Reading the interface between a minibinder and a peptidase A2 domain protein

The target is a peptidase A2 domain-containing protein from Kingdonia uniflora, possibly just one domain of it. The site combines an exposed strand, neighboring loops and a helix near the C-terminus. The effects described here, like the structures, come from a prediction model and may not match real binding.

Target sequence: MTQATEQAEEKHLYHLYCSNMIEINQVSNSNRVKRRKLGECCDLVVEDKEPKLLPESGSRRKGIFFEDCDTRHMKYPHHDALVIMLKMRNFVMHTMMVDTGSRVEILFQCTIDQMGLSHRVVQGETDISGFNGSKEVRVGKITLPITAGPTTVDVIFYVINDQSRYLGILGRYWLHNMEAIPSTFHQILRFKHNNGIYEIKGSQKLSRACENTVPPVLDHSE

Starting binder, 65 residues: MLSFDELMDRMREMAEAFIDKYGAQALPNGLAVPLSLLYPEEDSDFSSEEKLAEYFAQLEEKAQQ

Backbone model:
């Protein structure tokens, strides 16, 4: 497991760094003018802006940033939420919305029902004031592990008895524990782990599916 | 056998293709998919791609009802 995990991490890191560092810094002059916008795509001008910087071998690049090449597969203009897929416990969760405006993480009751975990939800004094306007809403809680790349974090989810096309909402508690940086414009979530940078791509189509459709109608609610 | 990250990418692609073919409303509300459906058992001849294809074939059958 450790060796396979290390190889997966290196492959992820290499993918990010190749798009960013190595080939751009070594582009010949004959290709530079022609490929300036598309080039090695990630950063045609970076190599010549600071010729003193050592490529790839130093500790130079510890920051997370987004480049024009990160938008290649997107349709613009858009206002789509960042909807990502990740592992939760023994499930793959297709439609988790990243919401930097949310202090907490939320799962909807329909999500809990799909996972067969309703009996594990702890009810009681857990209320979220002001969630539904100025009224307090009684909510359940459940702690579940979330795995993104090599990182697993136990997260307290507040379970809301409401219908949604999203499975849940990932708020700031998880984002800050991951030190993750989301970009809704680029539809990517990036975070660091052991000097590597990992990413999870969002899905513009799944995001629009969640926003442009309604939850399936329950038979007795029609 | 696909790595977990490769399987996630394939699932996203197939979900997007499903939306293109049947429309977003046909997609089940929030797909929480058990991992046991996606990885072959130790004695299975089925690959992860074959299990994934079977999962989406079931979704297509329901969308046509």
């Amino acid at each position: 497991m450790t060796q396979a995990t290390e190889q997966a991490e290196e492959k992820h890191l290499y993918h990010l760094y190749c798009s960013n560092m190595i080939e751009i810094n070594q582009v010949s002059n004959s290709n530079r003018v022609k490929r300036r916008k598309l080039g090695e795509c990630c950063d045609l001008v970076v190599e010549d802006k600071e010729p003193k910087l050592l490529p790839e071998s130093g500790s130079r690049r510890k920051g997370i940033f987004f480049e024009d090449c990160d938008t290649r597969h997107m349709k613009y203009p858009h206002h789509d939420a960042l909807v990502i897929m990740l592992k939760m416990r023994n499930f793959v969760m297709h439609t988790m919305m990243v919401d930097t405006g949310s202090r907490v993480e939320i799962l909807f009751q329909c999500t809990i029902d799909q996972m067969g975990l309703s009996h594990r939800v702890v009810q009681g004094e857990t209320d979220i004031s002001g969630f539904n306007g100025s009224k307090e809403v009684r909510v359940g809680k459940i702690t579940l592990p979330i795995t993104a790349g090599p990182t697993t974090v136990d997260v307290i989810f507040y379970v809301i008895n409401d219908q949604s096309r999203y499975l849940g909402i990932l708020g700031r508690y998880w984002l800050h524990n991951m030190e993750a940086i989301p970009s809704t414009f680029h539809q990517i979530l990036r975070f660091k782990h052991n000097n590597g940078i990992y990413e999870i791509k969002g899905s513009q189509k799944l995001s629009r599916a969640c926003e442009n459709t309604v939850p399936p109608v329950l038979d007795h609610s029609e | 056998m696909l790595s977990f990250d490769e399987l996630m990418d394939r699932m996203r692609e197939m979900a997007e293709a499903f939306i293109d073919k049947y429309g977003a409303q046909a997609l089940p509300n929030g797909l929480a998919v058990p991992l046991s459906l996606l990885y072959p058992e130790e004695d299975s001849d089925f690959s992860s791609e074959e299990k994934l294809a079977e999962y989406f074939a079931q979704l297509e059958e329901k969308a046509q009802q």

The binder's first helix lies across target M85, V92 and K205, with binder D20 forming a salt bridge to that lysine. The loop that follows hydrogen bonds through its backbone to target N90, V92, H94 and Q114. All changes are in the binder, and each design is built on the current lead, initially this starting sequence.

Relative to the starting binder, Q25A with G30A makes the predicted interaction neither stronger nor weaker. Q25 touches target T213 and hydrogen bonds to the V214 backbone, whereas alanine only grazes target R165. A30 sits loosely against the strand, and the loop gives up backbone bonds to target Q114 and H94. The contacts don't explain why these losses cost so little.

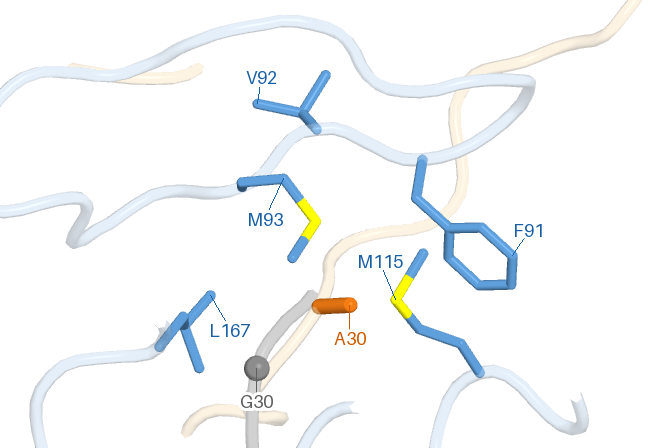
G30A near target F91, V92, M93 and L167, with the old binder laid onto the new pose, the old side chain gray, the new one orange and target residues blue. Only one of the repeated predictions is pictured each time, with dashes for its possible hydrogen bonds; the text follows the consensus of the predictions, so the two can differ.

Trying Q25V with P34F, binding drops sharply, per the model. No reliable pose emerges, so there are no new contacts to read. P34 normally rests on target F91, and swapping its rigid ring for phenylalanine may unsettle the loop, though valine at 25 could also contribute.

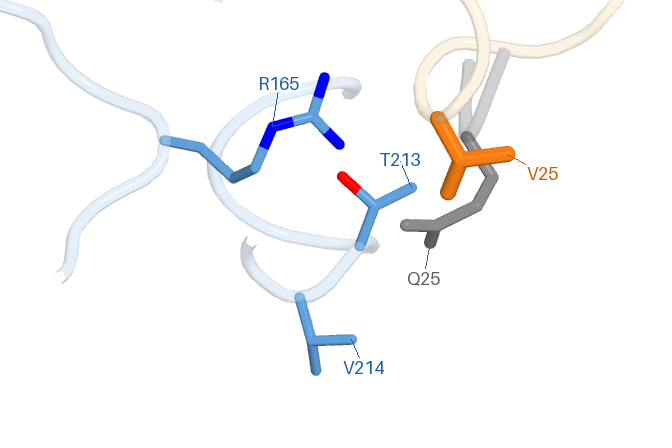
Q25V near target R165, T213 and V214, with the variant laid onto the earlier pose.

The L31T, L38W variant looks like a worse binder than the current lead in the prediction. Its placement is uncertain too. L31 lies against target H94 and bonds to it through the backbone, while L38 only brushes target V92. Threonine may support the loop less well, or tryptophan may be too bulky.

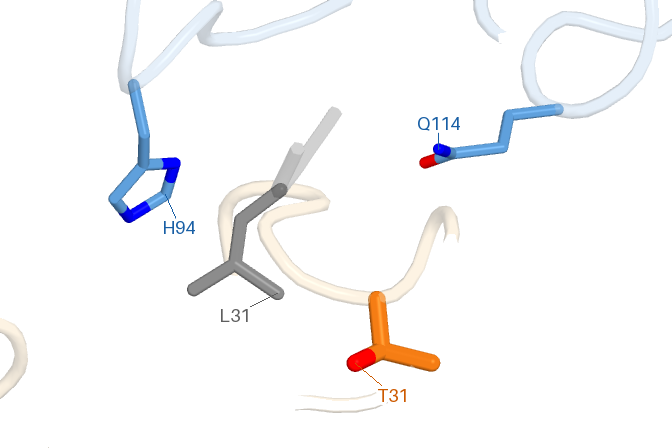
L31T near target H94 and Q114, with the variant laid onto the earlier pose.

If L27Y and N29A are made, binding is predicted to be much better. Y27 keeps leucine's backbone bond to target R165, adds a hydrogen bond to H94, and packs between H94 and L206. A29 gives up asparagine's bonds to target Q114, S164 and R165, but gains a backbone bond to T95 and nestles against A209 and C210. Together they probably fit the space between strand and helix more snugly. Both carry forward in the new lead.

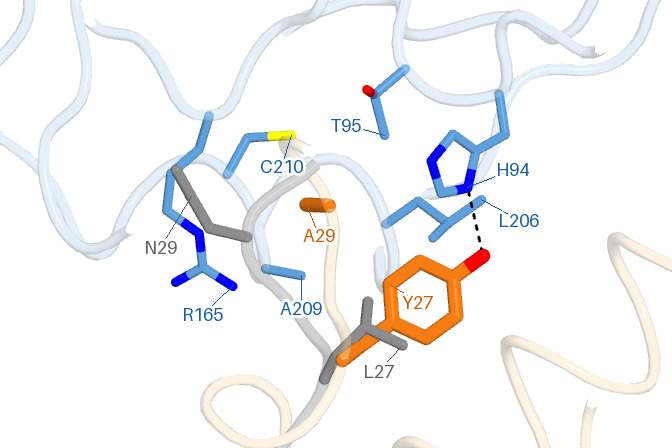
L27Y and N29A among target H94, T95, R165, L206, A209 and C210, with the old binder laid onto the new pose.

The G30N, L35V variant is thought to leave this binder just as able to bind. N30 retains the backbone bond to target Q114 but loses one to R165. V35, like leucine, contacts target K87 and pairs with the N90 backbone, and it also reaches F91. A smaller hydrophobic residue seems adequate here.

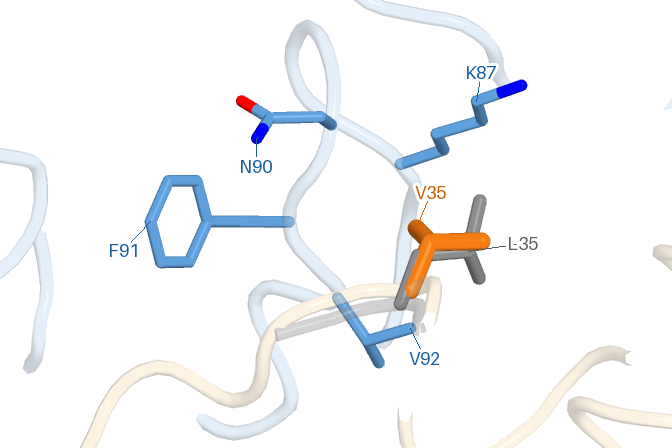
L35V beside target K87, N90, F91 and V92.

Relative to the current lead, Q25N with V33E makes the modelled interaction far weaker. Position 25 is only marginally in contact before and after. E33 keeps valine's backbone bond to target V92 and its contact with H94, but binder Y27 stops packing on H94 and binder M8 leaves target M85. A carboxylate beside this largely hydrophobic strand is the likelier culprit.

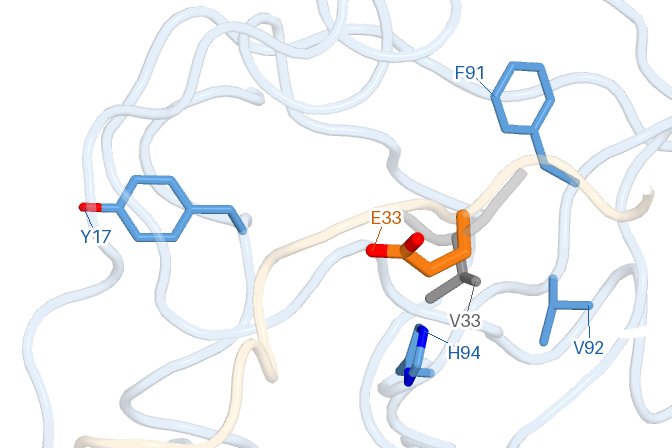
V33E beside target Y17, F91, V92 and H94.

With E16K and L35H, computed binding falls steeply. The model cannot place the binder with confidence. E16 hydrogen bonds to target S203 and lies against K205, so lysine would bring like charges together. Histidine also puts a more polar group where leucine contacts target K87 and N90, so either change could matter.

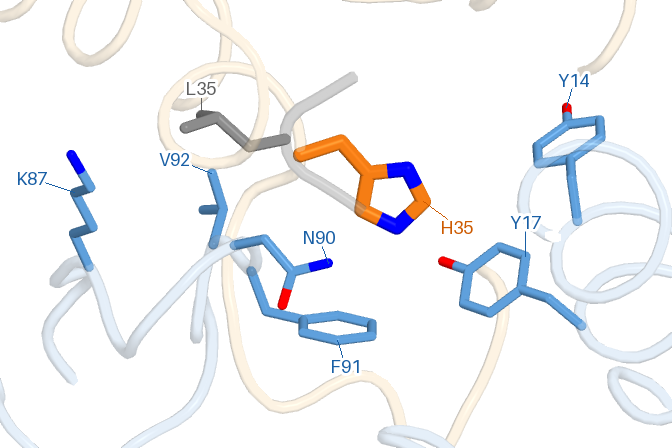
L35H near target K87, N90, F91 and V92, with the variant laid onto the earlier pose.

The L31Y, L35W variant comes out of the model looking like a better binder than the current lead. Y31 simply keeps the backbone bond to target H94. W35 preserves leucine's contacts with target K87 and N90 and extends to V92, while binder F4 trades target L86 for T147. The broad indole plausibly covers more hydrophobic surface, although neither change is tested alone. This design becomes the lead.

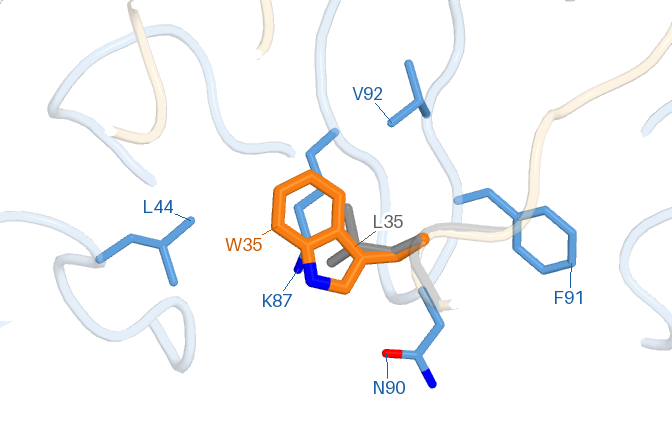
L35W among target L44, K87, N90, F91 and V92, with the old binder laid onto the new pose.

If L2F and G30S are made, binding is expected to be comparable. Neither leucine nor phenylalanine at 2 makes lasting contact with the target. S30 keeps glycine's bond to target Q114, as you might expect for a bond made by the backbone.

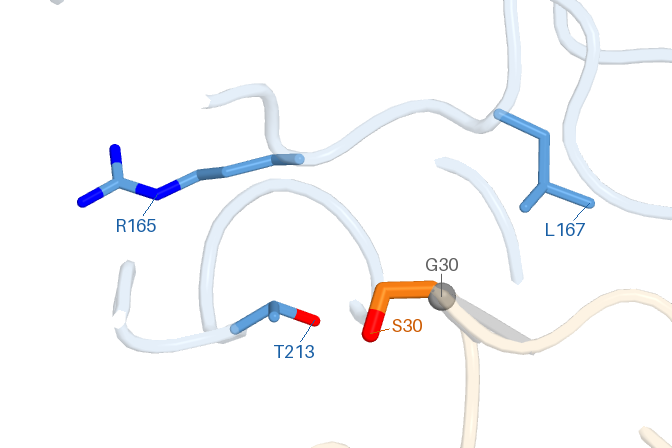
G30S near target R165, L167 and T213.

The F4Q, R12Y variant is predicted to leave this binder less able to bind. F4 packs against target K87, T147 and G149, but glutamine only skims K87. Y12 removes arginine's charge from beside target K201 and hydrogen bonds to the G202 backbone, yet loses M85, and the pose shifts. Lost packing at either position may outweigh the new bond.

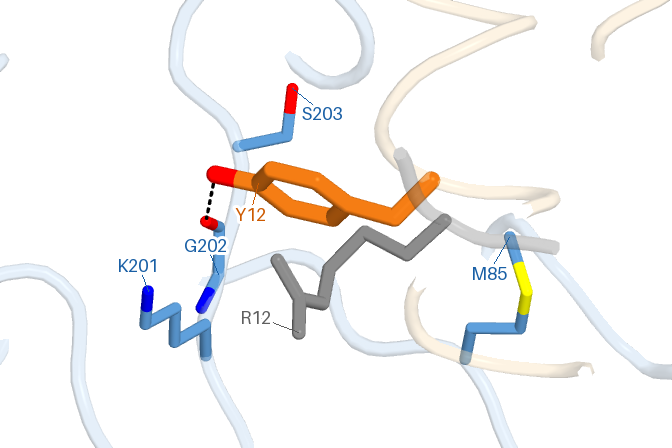
R12Y beside target M85, K201, G202 and S203.

Compared with the current lead, E6A plus M8E weakens the predicted interaction. Position 6 stays clear of the target in both. M8 rests on target V92, whereas glutamate leaves it and sits loosely near M85 and L86. Putting a charge on this hydrophobic patch is the probable cost.

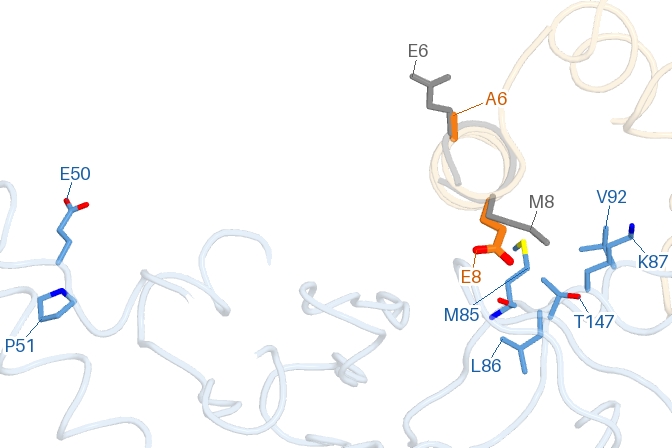
M8E and E6A, with target M85, L86, K87, V92 and T147 nearby.

On trying P28V with Y39K, modelled binding drops a long way. P28 only grazes target H94, and V28, Y39 and K39 have no stable contacts. Elsewhere, binder A29 and Y31 lose their backbone bonds to target T95 and H94, and binder I19 leaves target K205. The effect looks indirect: proline may shape the loop, or tyrosine may support the binder's fold.

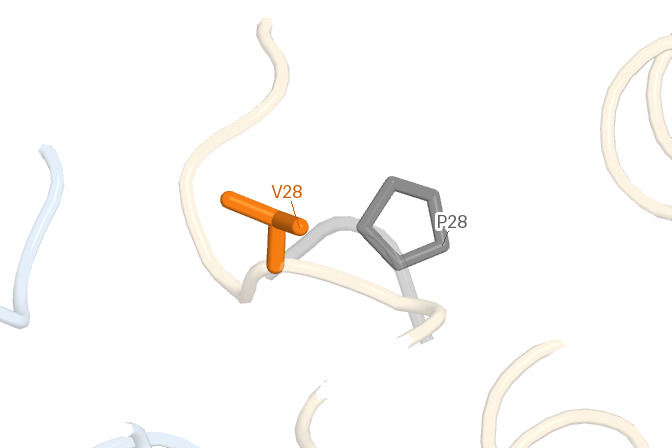
P28V, with no target residue close enough to be drawn.

The D5K, R12D variant looks like a poorer binder than the current lead, going by the model. D5 hydrogen bonds to and lies against target Y198, and lysine loses both interactions. Aspartate at 12 might seem a good partner for target K201, but it appears too short to reach, and arginine's packing on target M85 and S203 fades to glancing contact.

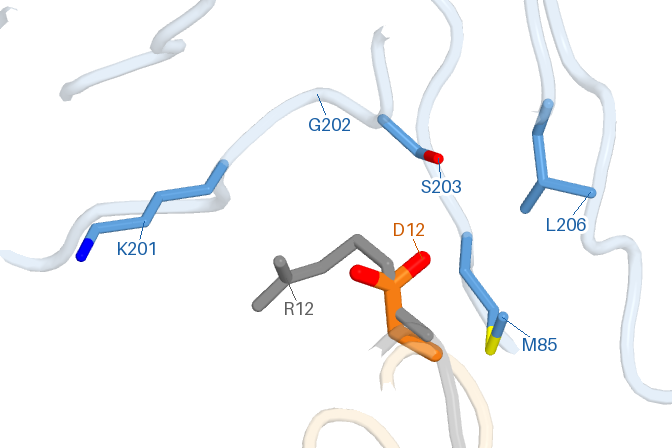
R12D near target M85, K201, G202, S203 and L206.

If F4V and Y39H are made, predicted binding stays about the same. V4 retains only light contact with target K87 and T147, and position 39 remains off the interface. The pose shifts so that binder D5 bonds to the target G149 backbone, perhaps making up for the missing ring.

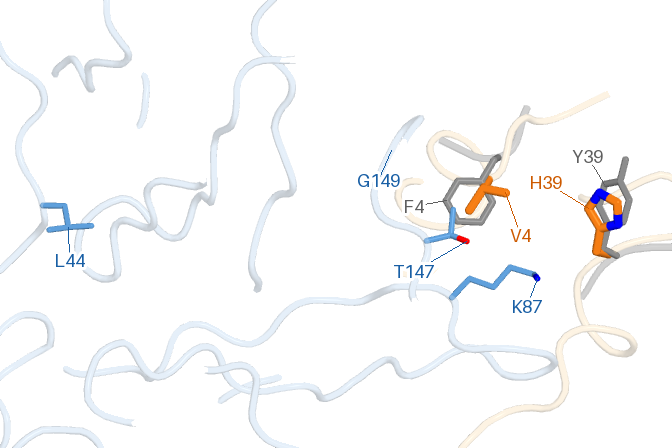
F4V and Y39H, with target L44, K87, T147 and G149.

The E6L, A29E variant is expected to leave this binder far less able to bind. Position 6 again makes no lasting contact. E29 loses alanine's backbone bond to target T95 and its fit against A209 and C210, touching T213 instead, while binder A32 leaves target L167. The niche seems too tight for a long, charged side chain.

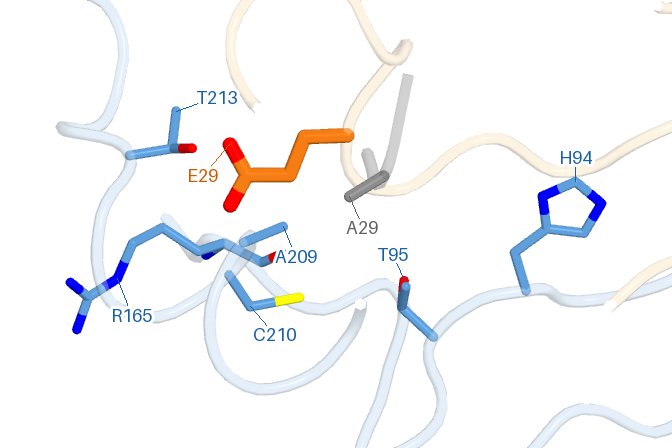
A29E near target H94, T95, R165, A209, C210 and T213.

Against the current lead, A24M with A32P neither strengthens nor weakens the modelled interaction. M24 extends alanine's contact with target A209 to R208 and N212. P32 keeps target F91 and L167 and adds M93, Q114 and M115. However, binder positions 30 and 32 both lose backbone bonds to target Q114, which may cancel the extra packing.

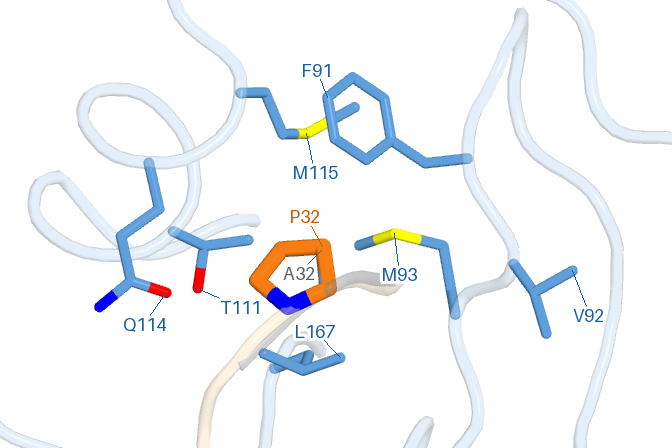
A32P among target F91, M93, Q114, M115 and L167.

Trying F4V with E16R, binding falls heavily, per the model. No dependable pose is found. Since F4V is tolerated alongside Y39H, suspicion falls on E16R, which replaces the glutamate bonded to target S203 with a positive charge beside K205. That fits the earlier design containing E16K.

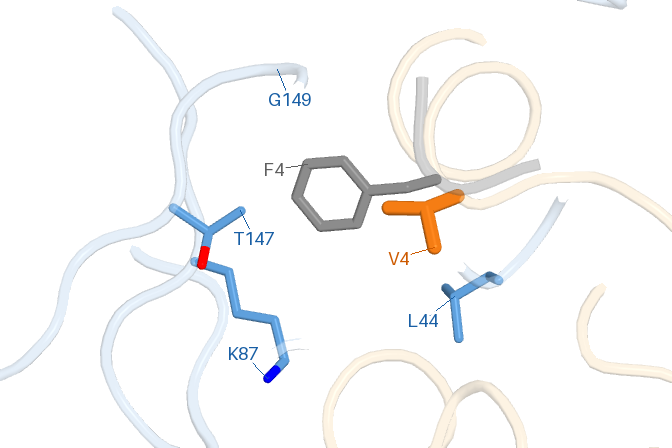
F4V near target L44, K87, T147 and G149, with the variant laid onto the earlier pose.

The R12K, G30S variant looks like neither a better nor a worse binder than the current lead in the prediction. K12 loses arginine's contact with target M85 but stays against S203 and hydrogen bonds to the K201 and G202 backbone. S30 again keeps the bond to target Q114. A long, positive side chain seems acceptable at 12 despite the nearby target lysine.

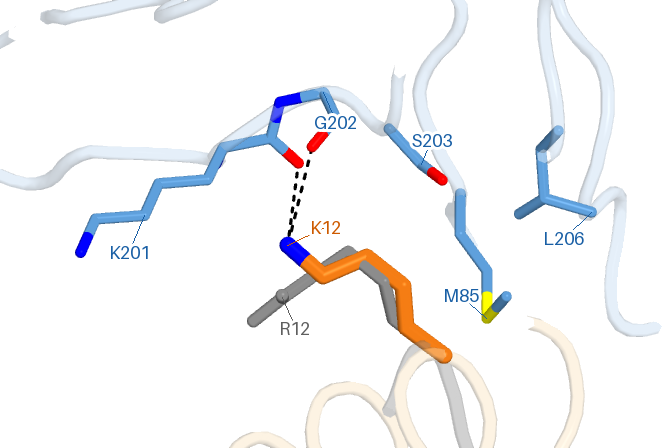
R12K beside target M85, K201, G202, S203 and L206.

The best design overall carries L27Y, N29A, L31Y and L35W. It is predicted to bind far better than the start, with a confidently modelled interface.

Final binder: MLSFDELMDRMREMAEAFIDKYGAQAYPAGYAVPWSLLYPEEDSDFSSEEKLAEYFAQLEEKAQQ

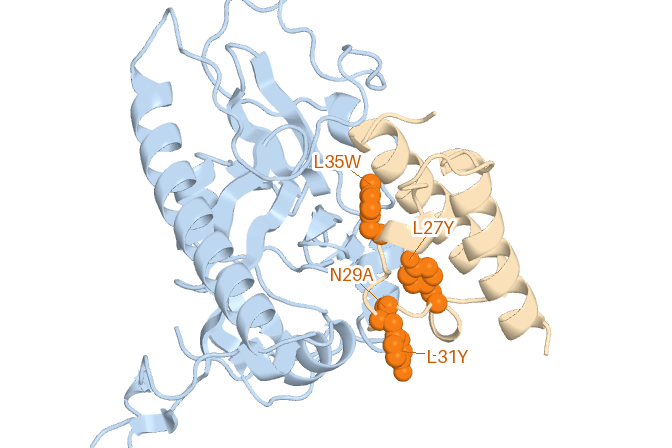
The final complex, with the target pale blue, the binder pale orange and side chains that differ from the start as orange spheres.

So what does this target want? With the caveat that every change is tested in a pair, the predictions favor a binder loop whose backbone bonds to target N90, V92, H94, T95 and Q114. In that loop they favor tyrosine at 27 between target H94 and L206, a small residue at 29 against target A209 and C210, and hydrophobic residues at 33 and 35, with W35 and Y31 the best-performing pair. Keeping the prolines at 28 and 34 looks prudent, while 30 accepts alanine, serine or asparagine.

On the binder helix, the predictions favor hydrophobic M8 and M11 over target V92, D5 by target Y198, and arginine or lysine at 12. Acidic E16 and D20, along with hydrophobic I19, suit the surface around target K205. The things to avoid appear to be positive charge at 16, glutamate at 8, 29 or 33, and extra packing that comes at the expense of the loop's backbone hydrogen bonds without a net gain.